The target is the DUF305 domain-containing protein from Caulifigura coniformis.

Target sequence: MVKSMSEMNDMMAKHLGKKDPEFEKRFIDLMIPHHEGAVVMAQQALKEANRPELKKMAEEIIAAQEKEIEQLKKWRRDWYGQKQP

Starting antibody Fv, with VH and VL each numbered sequentially: VH: DVQLQESGPSLVKPSQTLSLTCSVTGDSVSNGDWSWIRKFPGNRLEYMGYVFKDGSPFYNPSLKSRISITRDTSKNQYYLDLNSVTTEDTATYYCANFQITYWGQGTLVTVSA VL: DIVLTQSPATLSVTPGNSVSLSCRASQSVRNRLHWYQQKSHESPRLLIKFATILQSGIPSRFSGSGSGTDFTLSINSVETEDFGMYFCQQHHDGLRTFGGGTKLEIK

Backbone model:
Amino acid sequence: MVKSMSEMNDMMAKHLGKKDPEFEKRFIDLMIPHHEGAVVMAQQALKEANRPELKKMAEEIIAAQEKEIEQLKKWRRDWYGQKQP
Amino acid sequence: DVQLQESGPSLVKPSQTLSLTCSVTGDSVSNGDWSWIRKFPGNRLEYMGYVFKDGSPFYNPSLKSRISITRDTSKNQYYLDLNSVTTEDTATYYCANFQITYWGQGTLVTVSA
Amino acid sequence: DIVLTQSPATLSVTPGNSVSLSCRASQSVRNRLHWYQQKSHESPRLLIKFATILQSGIPSRFSGSGSGTDFTLSINSVETEDFGMYFCQQHHDGLRTFGGGTKLEIK
Repeated sequence: MVKSMSEMNDMMAKHLGKKDPEFEKRFIDLMIPHHEGAVVMAQQALKEANRPELKKMAEEIIAAQEKEIEQLKKWRRDWYGQKQP
Repeated sequence: DVQLQESGPSLVKPSQTLSLTCSVTGDSVSNGDWSWIRKFPGNRLEYMGYVFKDGSPFYNPSLKSRISITRDTSKNQYYLDLNSVTTEDTATYYCANFQITYWGQGTLVTVSA
Repeated sequence: DIVLTQSPATLSVTPGNSVSLSCRASQSVRNRLHWYQQKSHESPRLLIKFATILQSGIPSRFSGSGSGTDFTLSINSVETEDFGMYFCQQHHDGLRTFGGGTKLEIK
């Protein structure tokens, strides 16, 4: 489990790659769905967890990640004039 | 823990600017994104826009030429200015956080000659 | 803009009975659909977030279901304090929008 998640993270960094004219666009396009994955995990924690401390953390994750998703989408529109991925 | 309170005039004349203040307690205006929402007679809700934590706004396109949402981090307040109002702008105005989980009490603003 | 259509506009119910309120989106909002209650002389209150997640402090007789375009708020065994307006709200993309509301009233 943890190893396969680490391998996924390595693959995402590889796809992001190095500096070129499209780097920031790739960052946005990869980071939005990555953040949405964290939101999905936190939503599941709100439904299934029993410990109030974990539920509180899940709510904070949703709030923070949703704000960042909105910012990333705004930059995507402002800089590239495209629909979000 | 977060509390929002609207303040401003309850009566505005047509063609004037409607100006409202939202006072925030329990959180810093500089740390969040903050919304204005209004409710018309007949129970229709309209999302008006928000201001990002960096001070830049997002506006409902239907209001874009008339609306301004700004903030003052030193007072922990954010503001609504709606220009050139008509009687169609009569509504109860609410401030709210970005997630729309905390709402102010609402303030009725009547636009009448 | 994403239009949310709520039905019925008014729902009369005897306390103790169960009801379901409908919200339909003009295009998919995935699970980014939230339900609010507004009683007379009060500000709206969040009931259900992300279609199905009960907000902390909300009685368990409230539940939400659906995804995509069709959503339902259910109230099992309606209590007298439940009467008022119910709104759905989406924030899938761009401008947030609200439904027109359903008034829940005593029969």

All structures and outcomes described here are model predictions, and none comes from an experiment.

## Trial 1: VH 50 and VL 31

The mutations VH Y50→L / VL N31→S have a negative predicted effect relative to the starting design. In that design, VH Y50 in CDR-H2 lies against target E70 and hydrogen-bonds to it, while VL N31 in CDR-L1 hydrogen-bonds to target Q43. Leucine has no hydroxyl to offer, and serine may be too short to reach. The variant cannot be placed reliably on the target, so these explanations are inferences. The starting design is kept.

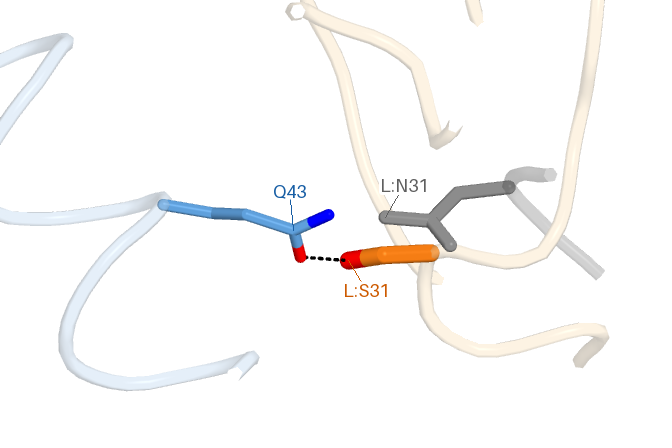
VL N31→S beside target Q43, with the old side chain in gray, the new one in orange and the target in blue. Here and below, any dashes link polar atoms that lie close in one sampled model; only those that persist from model to model count as bonds in the text.

## Trial 2: VH 50 and 52

For VH Y50→F / VH F52→I, the predicted effect is negative. VH F52, also in CDR-H2, normally covers target E70, Q71 and K74, and isoleucine offers a smaller surface. Phenylalanine at VH 50 keeps the ring but cannot hydrogen-bond to target E70. Either loss could matter, and no dependable pose emerges to distinguish them. Neither mutation is retained.

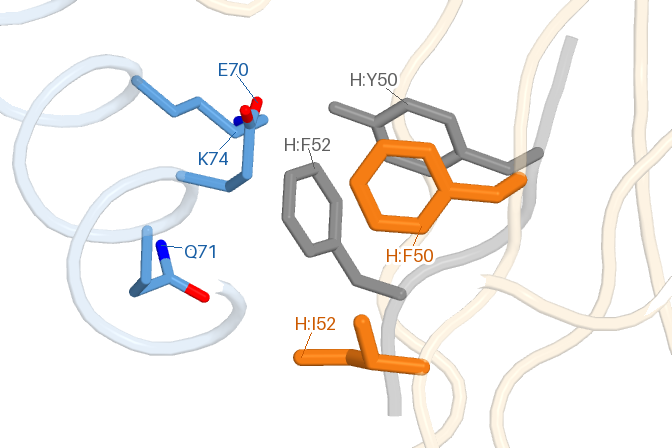
VH Y50→F / VH F52→I with target E70, Q71 and K74.

## Trial 3: VL 32 and 52

VL R32→K / VL T52→D has a positive predicted effect. In CDR-L1, VL R32 forms a salt bridge with target E66, whereas the lysine bridges both E36 and E66. In CDR-L2, VL T52 only grazes target K47, whereas the aspartate forms a salt bridge with it. Elsewhere, VL H91 gains packing and a hydrogen bond with target E66, and VH K53 comes close to the like-charged target K67.

Better charge pairing plausibly outweighs that repulsion, although neither mutation can be credited alone. This variant becomes the best design so far.

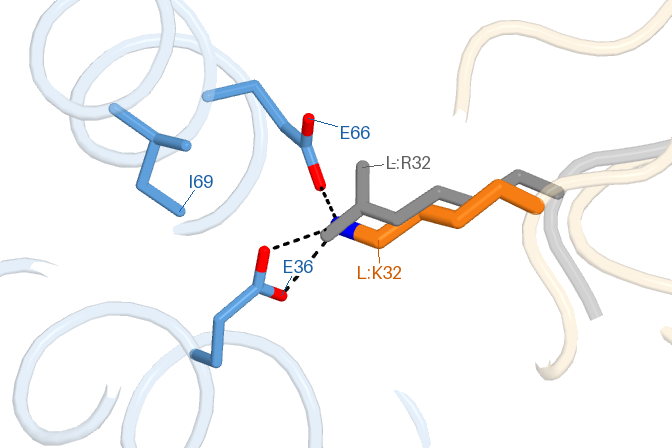
VL R32→K among target E36, E66 and I69.

## Trial 4: VH 50 and VL 50

With VH Y50→G / VL F50→L, the predicted effect is strongly negative. In the best design so far, VH Y50 hydrogen-bonds to target E70 and rests against E70 and K74. Glycine removes that side chain entirely. VL F50 in CDR-L2 spreads over target Q43, I62 and E66, a patch that leucine probably covers less well than a flat ring. The variant has no reliable placement and is discarded.

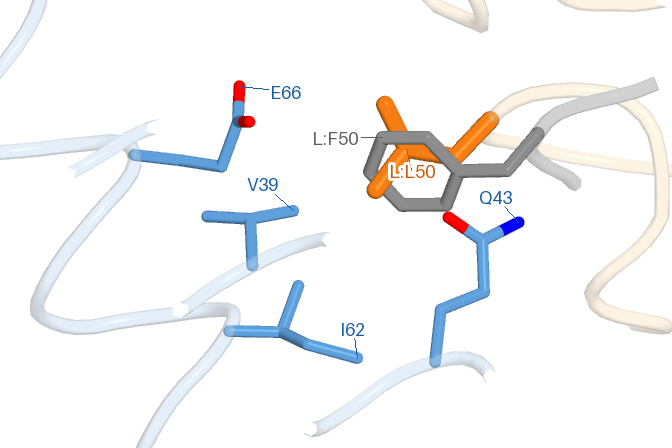
VL F50→L with target V39, Q43, I62 and E66.

## Trial 5: VH 98 and VL 53

The pair VH F98→Q / VL I53→T gives a large negative predicted effect. VH F98 in CDR-H3 sits against target K67 and E70, and VL I53 in CDR-L2 against target Q43 and K47. These target residues have polar tips, but their hydrocarbon stems can support nonpolar packing. Smaller, more polar replacements may give up that benefit, though their contacts cannot be modelled with confidence. Both are dropped.

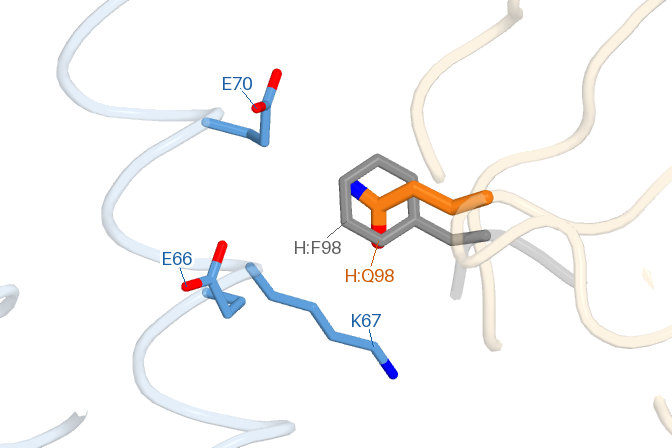
VH F98→Q near target E66, K67 and E70.

## Trial 6: VH 56 and VL 53

VH S56→N / VL I53→P is strongly negative in its predicted effect. VH S56 in CDR-H2 only brushes target K74, so it has little contact to lose, although asparagine needs more room. Proline at VL 53 replaces the side chain lying against target Q43 and K47, and its restricted backbone could distort the loop. Without a trustworthy pose the cause stays open, and the pair is not kept.

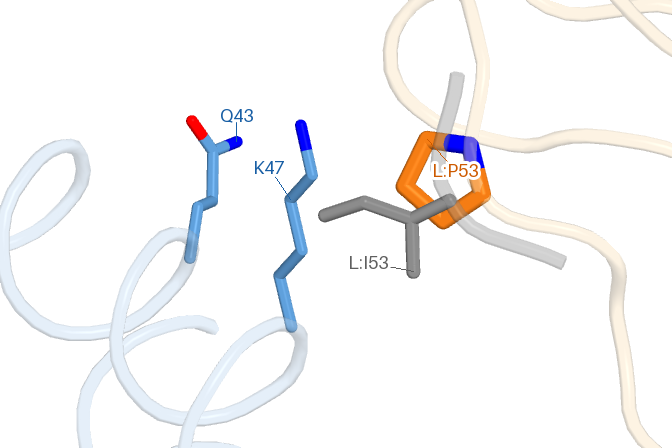
VL I53→P beside target Q43 and K47.

## Trial 7: VH 33 and VL 96

Introducing VH D33→Y / VL R96→N has a strongly negative predicted effect. VH D33 in CDR-H1 packs against target K67 and forms a salt bridge with it, while VL R96 in CDR-L3 pairs with target E70. Both replacements are neutral, and tyrosine also adds bulk. The new contacts are uncertain, but lost charge complementarity is a reasonable explanation. The charged residues stay.

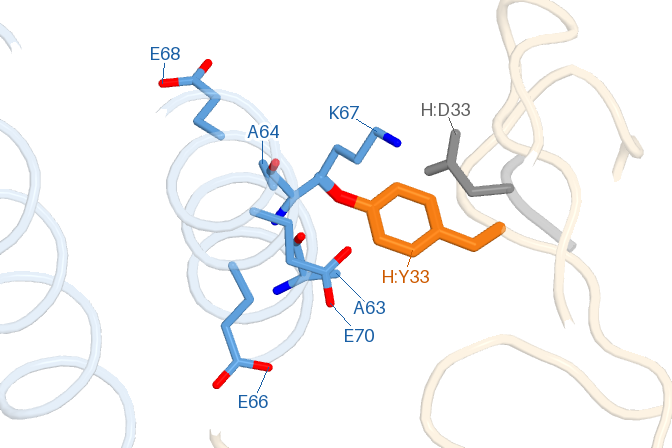
VH D33→Y with target A63, A64, E66, K67, E68 and E70.

## Trial 8: VH 50, VH 98 and VL 52

For VH Y50→V / VH F98→Y / VL D52→S, the predicted effect is large and negative. Valine cannot reproduce the hydrogen bond from VH Y50 to target E70, and serine cannot keep the salt bridge from VL D52 to target K47. Tyrosine at VH 98 preserves the ring that meets target K67 and E70 but adds a hydroxyl. No convincing pose is found, and this conservative change cannot be judged apart from the others. All three are set aside.

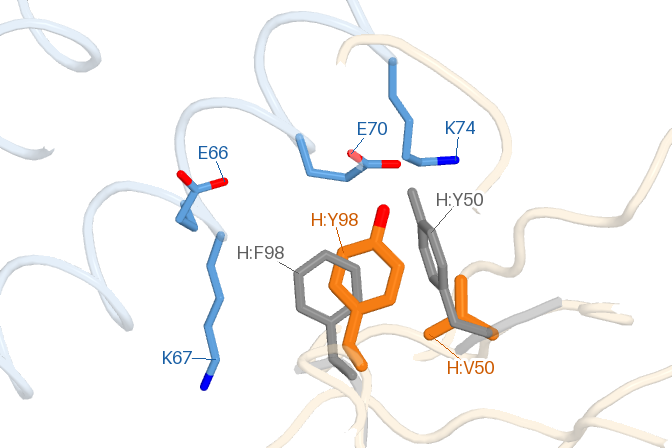
VH Y50→V / VH F98→Y, overlaid on the earlier design's pose, with target E66, K67, E70 and K74.

## Trial 9: VL 32, 52 and 93

VL K32→E / VL D52→T / VL D93→A produces a strongly negative predicted effect. Glutamate at VL 32 would face target E36 and E66, likely turning attraction into repulsion. Threonine at VL 52 removes the charge paired with target K47, and alanine at VL 93, in CDR-L3, removes the one paired with target K73. The variant cannot be positioned with confidence, and the best design so far stands.

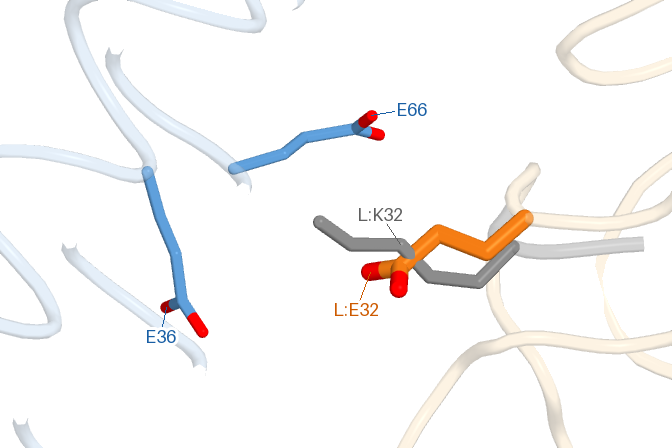
VL K32→E with target E36 and E66.

## Trial 10: VH 98, VL 50 and VL 96

The combination VH F98→Y / VL F50→V / VL R96→Y has a large negative predicted effect. Valine is probably too small to replace the VL F50 ring over target Q43, I62 and E66, and tyrosine at VL 96 cannot form a salt bridge with target E70. The variant's pose is unresolved. VH F98→Y again accompanies more drastic changes, so its own effect remains unknown. None of the three is carried forward.

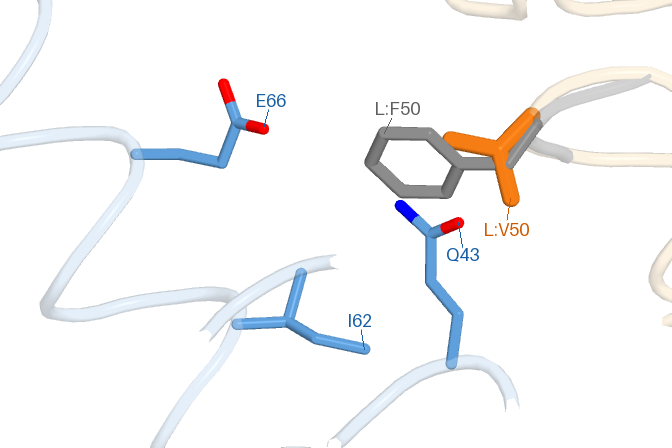
VL F50→V, overlaid on the earlier design's pose, with target Q43, I62 and E66.

## Trial 11: VH 54, VH 99 and VL 91

With VH D54→N / VH Q99→M / VL H91→S, the predicted effect is positive. VH Q99 in CDR-H3 hardly reaches target A63, but methionine settles against A63 and E66. Its flexible, nonpolar side chain suits an alanine methyl group and a glutamate stem. VH 54 in CDR-H2 stays in only faint contact with target Q71. In CDR-L3, VL S91 gives up the histidine's hydrogen bond and packing with target E66 and now just skims it.

The methionine's packing may more than repay that loss, but the trial does not isolate it. All three mutations enter the best design so far.

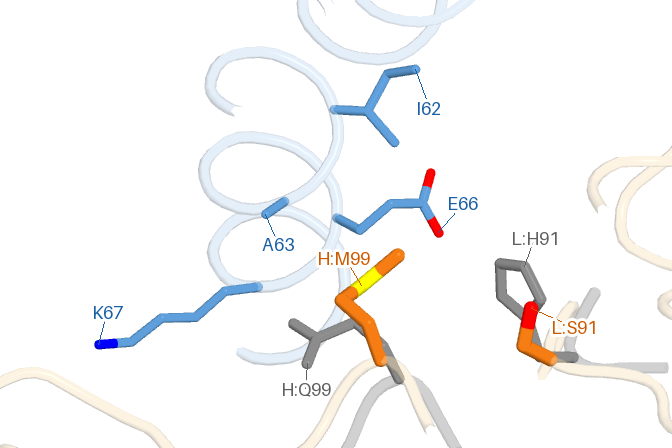
VH Q99→M / VL H91→S with target I62, A63, E66 and K67.

## Trial 12: VH 33, VH 52 and VL 93

VH D33→E / VH F52→R / VL D93→Y has a strongly negative predicted effect. Glutamate keeps the charge of VH D33, but its extra length may misalign the salt bridge with target K67. Arginine replaces a ring lying on target K67, E70 and Q71, and could repel that lysine. Tyrosine at VL 93 removes the charge paired with target K73. No reliable pose is available to test these ideas, and the variant is rejected.

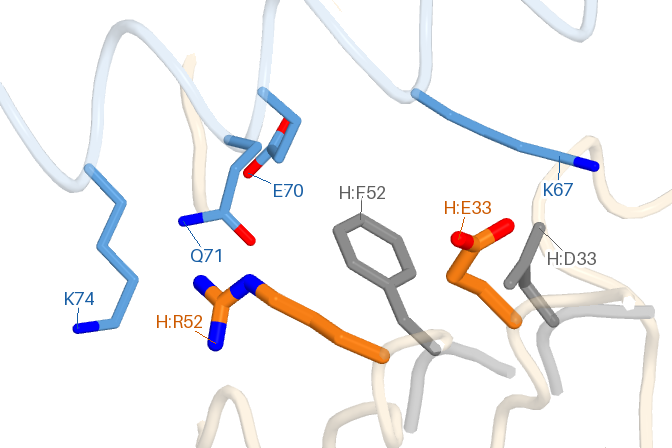
VH D33→E / VH F52→R with target K67, E70, Q71 and K74.

## Trial 13: VH 99 and VL 96

For VH M99→N / VL R96→K, the predicted effect is negative. Where methionine packs against target A63 and E66, asparagine makes only glancing contact with them and K67. VL K96 holds no steady target contact, so the salt bridge with E70 is lost even though the charge is conserved. Arginine's reach and broad guanidinium group appear to matter here, unlike at VL 32.

VH F52 also loses its packing on target K67. VH N54 gains a hydrogen bond to target Q71, and VH K53 no longer sits close to target K67, but these changes evidently do not compensate. The pair is dropped.

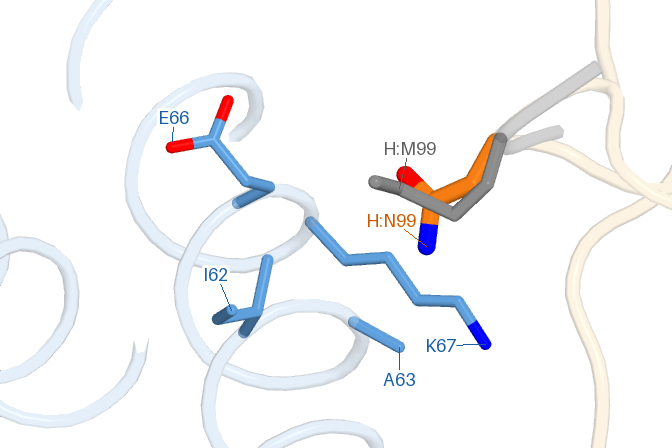
VH M99→N near target I62, A63, E66 and K67.

## Trial 14: VH 53 and 57

The mutations VH K53→N / VH P57→F, both in CDR-H2, give a positive predicted effect. VH K53 holds a positive charge near target K67, whereas neutral asparagine hydrogen-bonds to that residue. VH N54 and VH S56 also gain hydrogen bonds to target Q71. Exchanging repulsion for a polar bond is a plausible source of the gain.

VH F57, like the proline, scarcely meets target K74. Its contacts explain little, although removing proline might let the loop adjust. Both mutations are adopted.

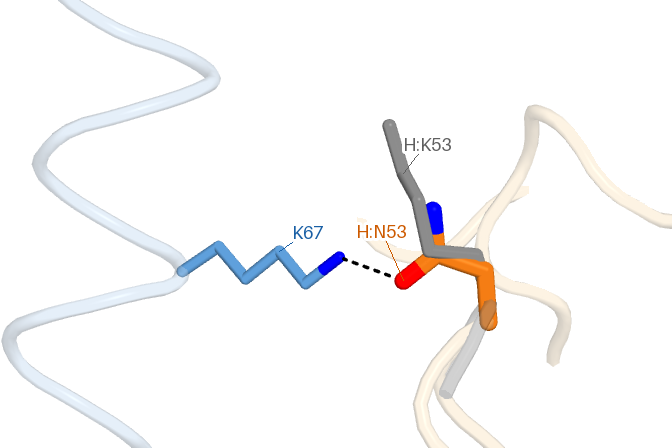
VH K53→N beside target K67.

## Trial 15: VH 50 and VL 49

With VH Y50→I / VL K49→R, the predicted effect is strongly negative. At framework position VL 49, arginine preserves the salt bridge with target E59. VH I50, however, loses the tyrosine's hydrogen bond and packing with target E70 and finds no stable partner.

Other contacts go too: VH F52 with target E70, VH N54 with target Q71, and VH M99 with target E66, although VH F98 gains packing on E66. The pattern suggests that losing the tyrosine is the main cost, without proving the arginine harmless. Neither mutation is kept.

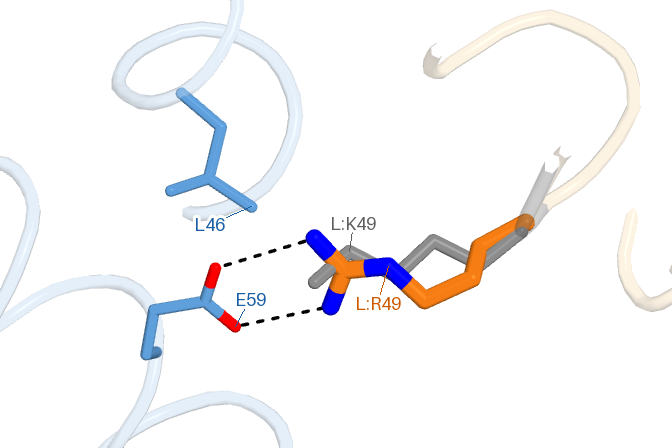
VL K49→R with target L46 and E59.

## The resulting design

The best design overall comes from trial 14. It carries VH K53→N / VH D54→N / VH P57→F / VH Q99→M / VL R32→K / VL T52→D / VL H91→S. Their combined predicted effect is strongly positive relative to the start, and the interface is modelled with confidence.

Final sequences: VH: DVQLQESGPSLVKPSQTLSLTCSVTGDSVSNGDWSWIRKFPGNRLEYMGYVFNNGSFFYNPSLKSRISITRDTSKNQYYLDLNSVTTEDTATYYCANFMITYWGQGTLVTVSA VL: DIVLTQSPATLSVTPGNSVSLSCRASQSVRNKLHWYQQKSHESPRLLIKFADILQSGIPSRFSGSGSGTDFTLSINSVETEDFGMYFCQQSHDGLRTFGGGTKLEIK

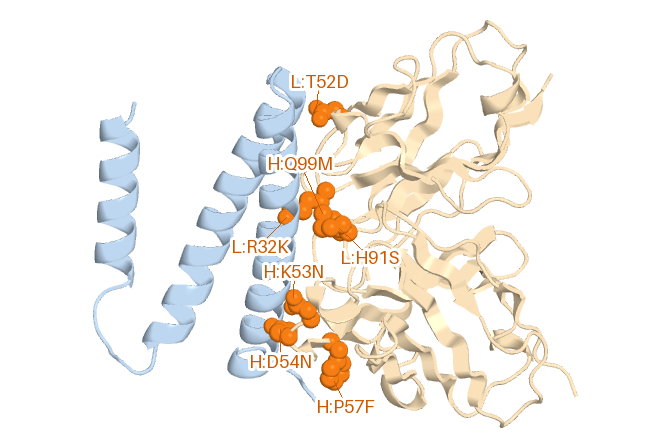
The whole final complex, with the target in pale blue, the binder in pale orange and the side chains that differ from the start as orange spheres.

## What this target wants from a binder

The predictions favor charges matched locally to this helical surface. Positive side chains at VL R30, K32, K49 and R96 meet target E36, E36 and E66 together, E59 and E70, respectively. Aspartates at VH 33 and VL 52 meet target K67 and K47. Neutral polar groups complete the pattern: VH N53 bonds to target K67, VH N54 and S56 to target Q71, VL N31 to target Q43, and VL H92 makes a backbone hydrogen bond with target K73.

For packing, the favored designs keep aromatic rings at VH 50, 52 and 98 around target E70, and at VL 50 over target I62. Nonpolar side chains suit VL 53, beside target L46, and VH 99, beside target A63. Tyrosine at VH 50 has the most consistent support, since every variant replacing it fares worse, though always with other mutations present.

The predictions argue against shrinking these packing residues or swapping them for small polar ones, removing salt-bridge partners, and placing like charges together. Even a swap that keeps the charge depends on its site: the favored design uses lysine at VL 32 but arginine at VL 96.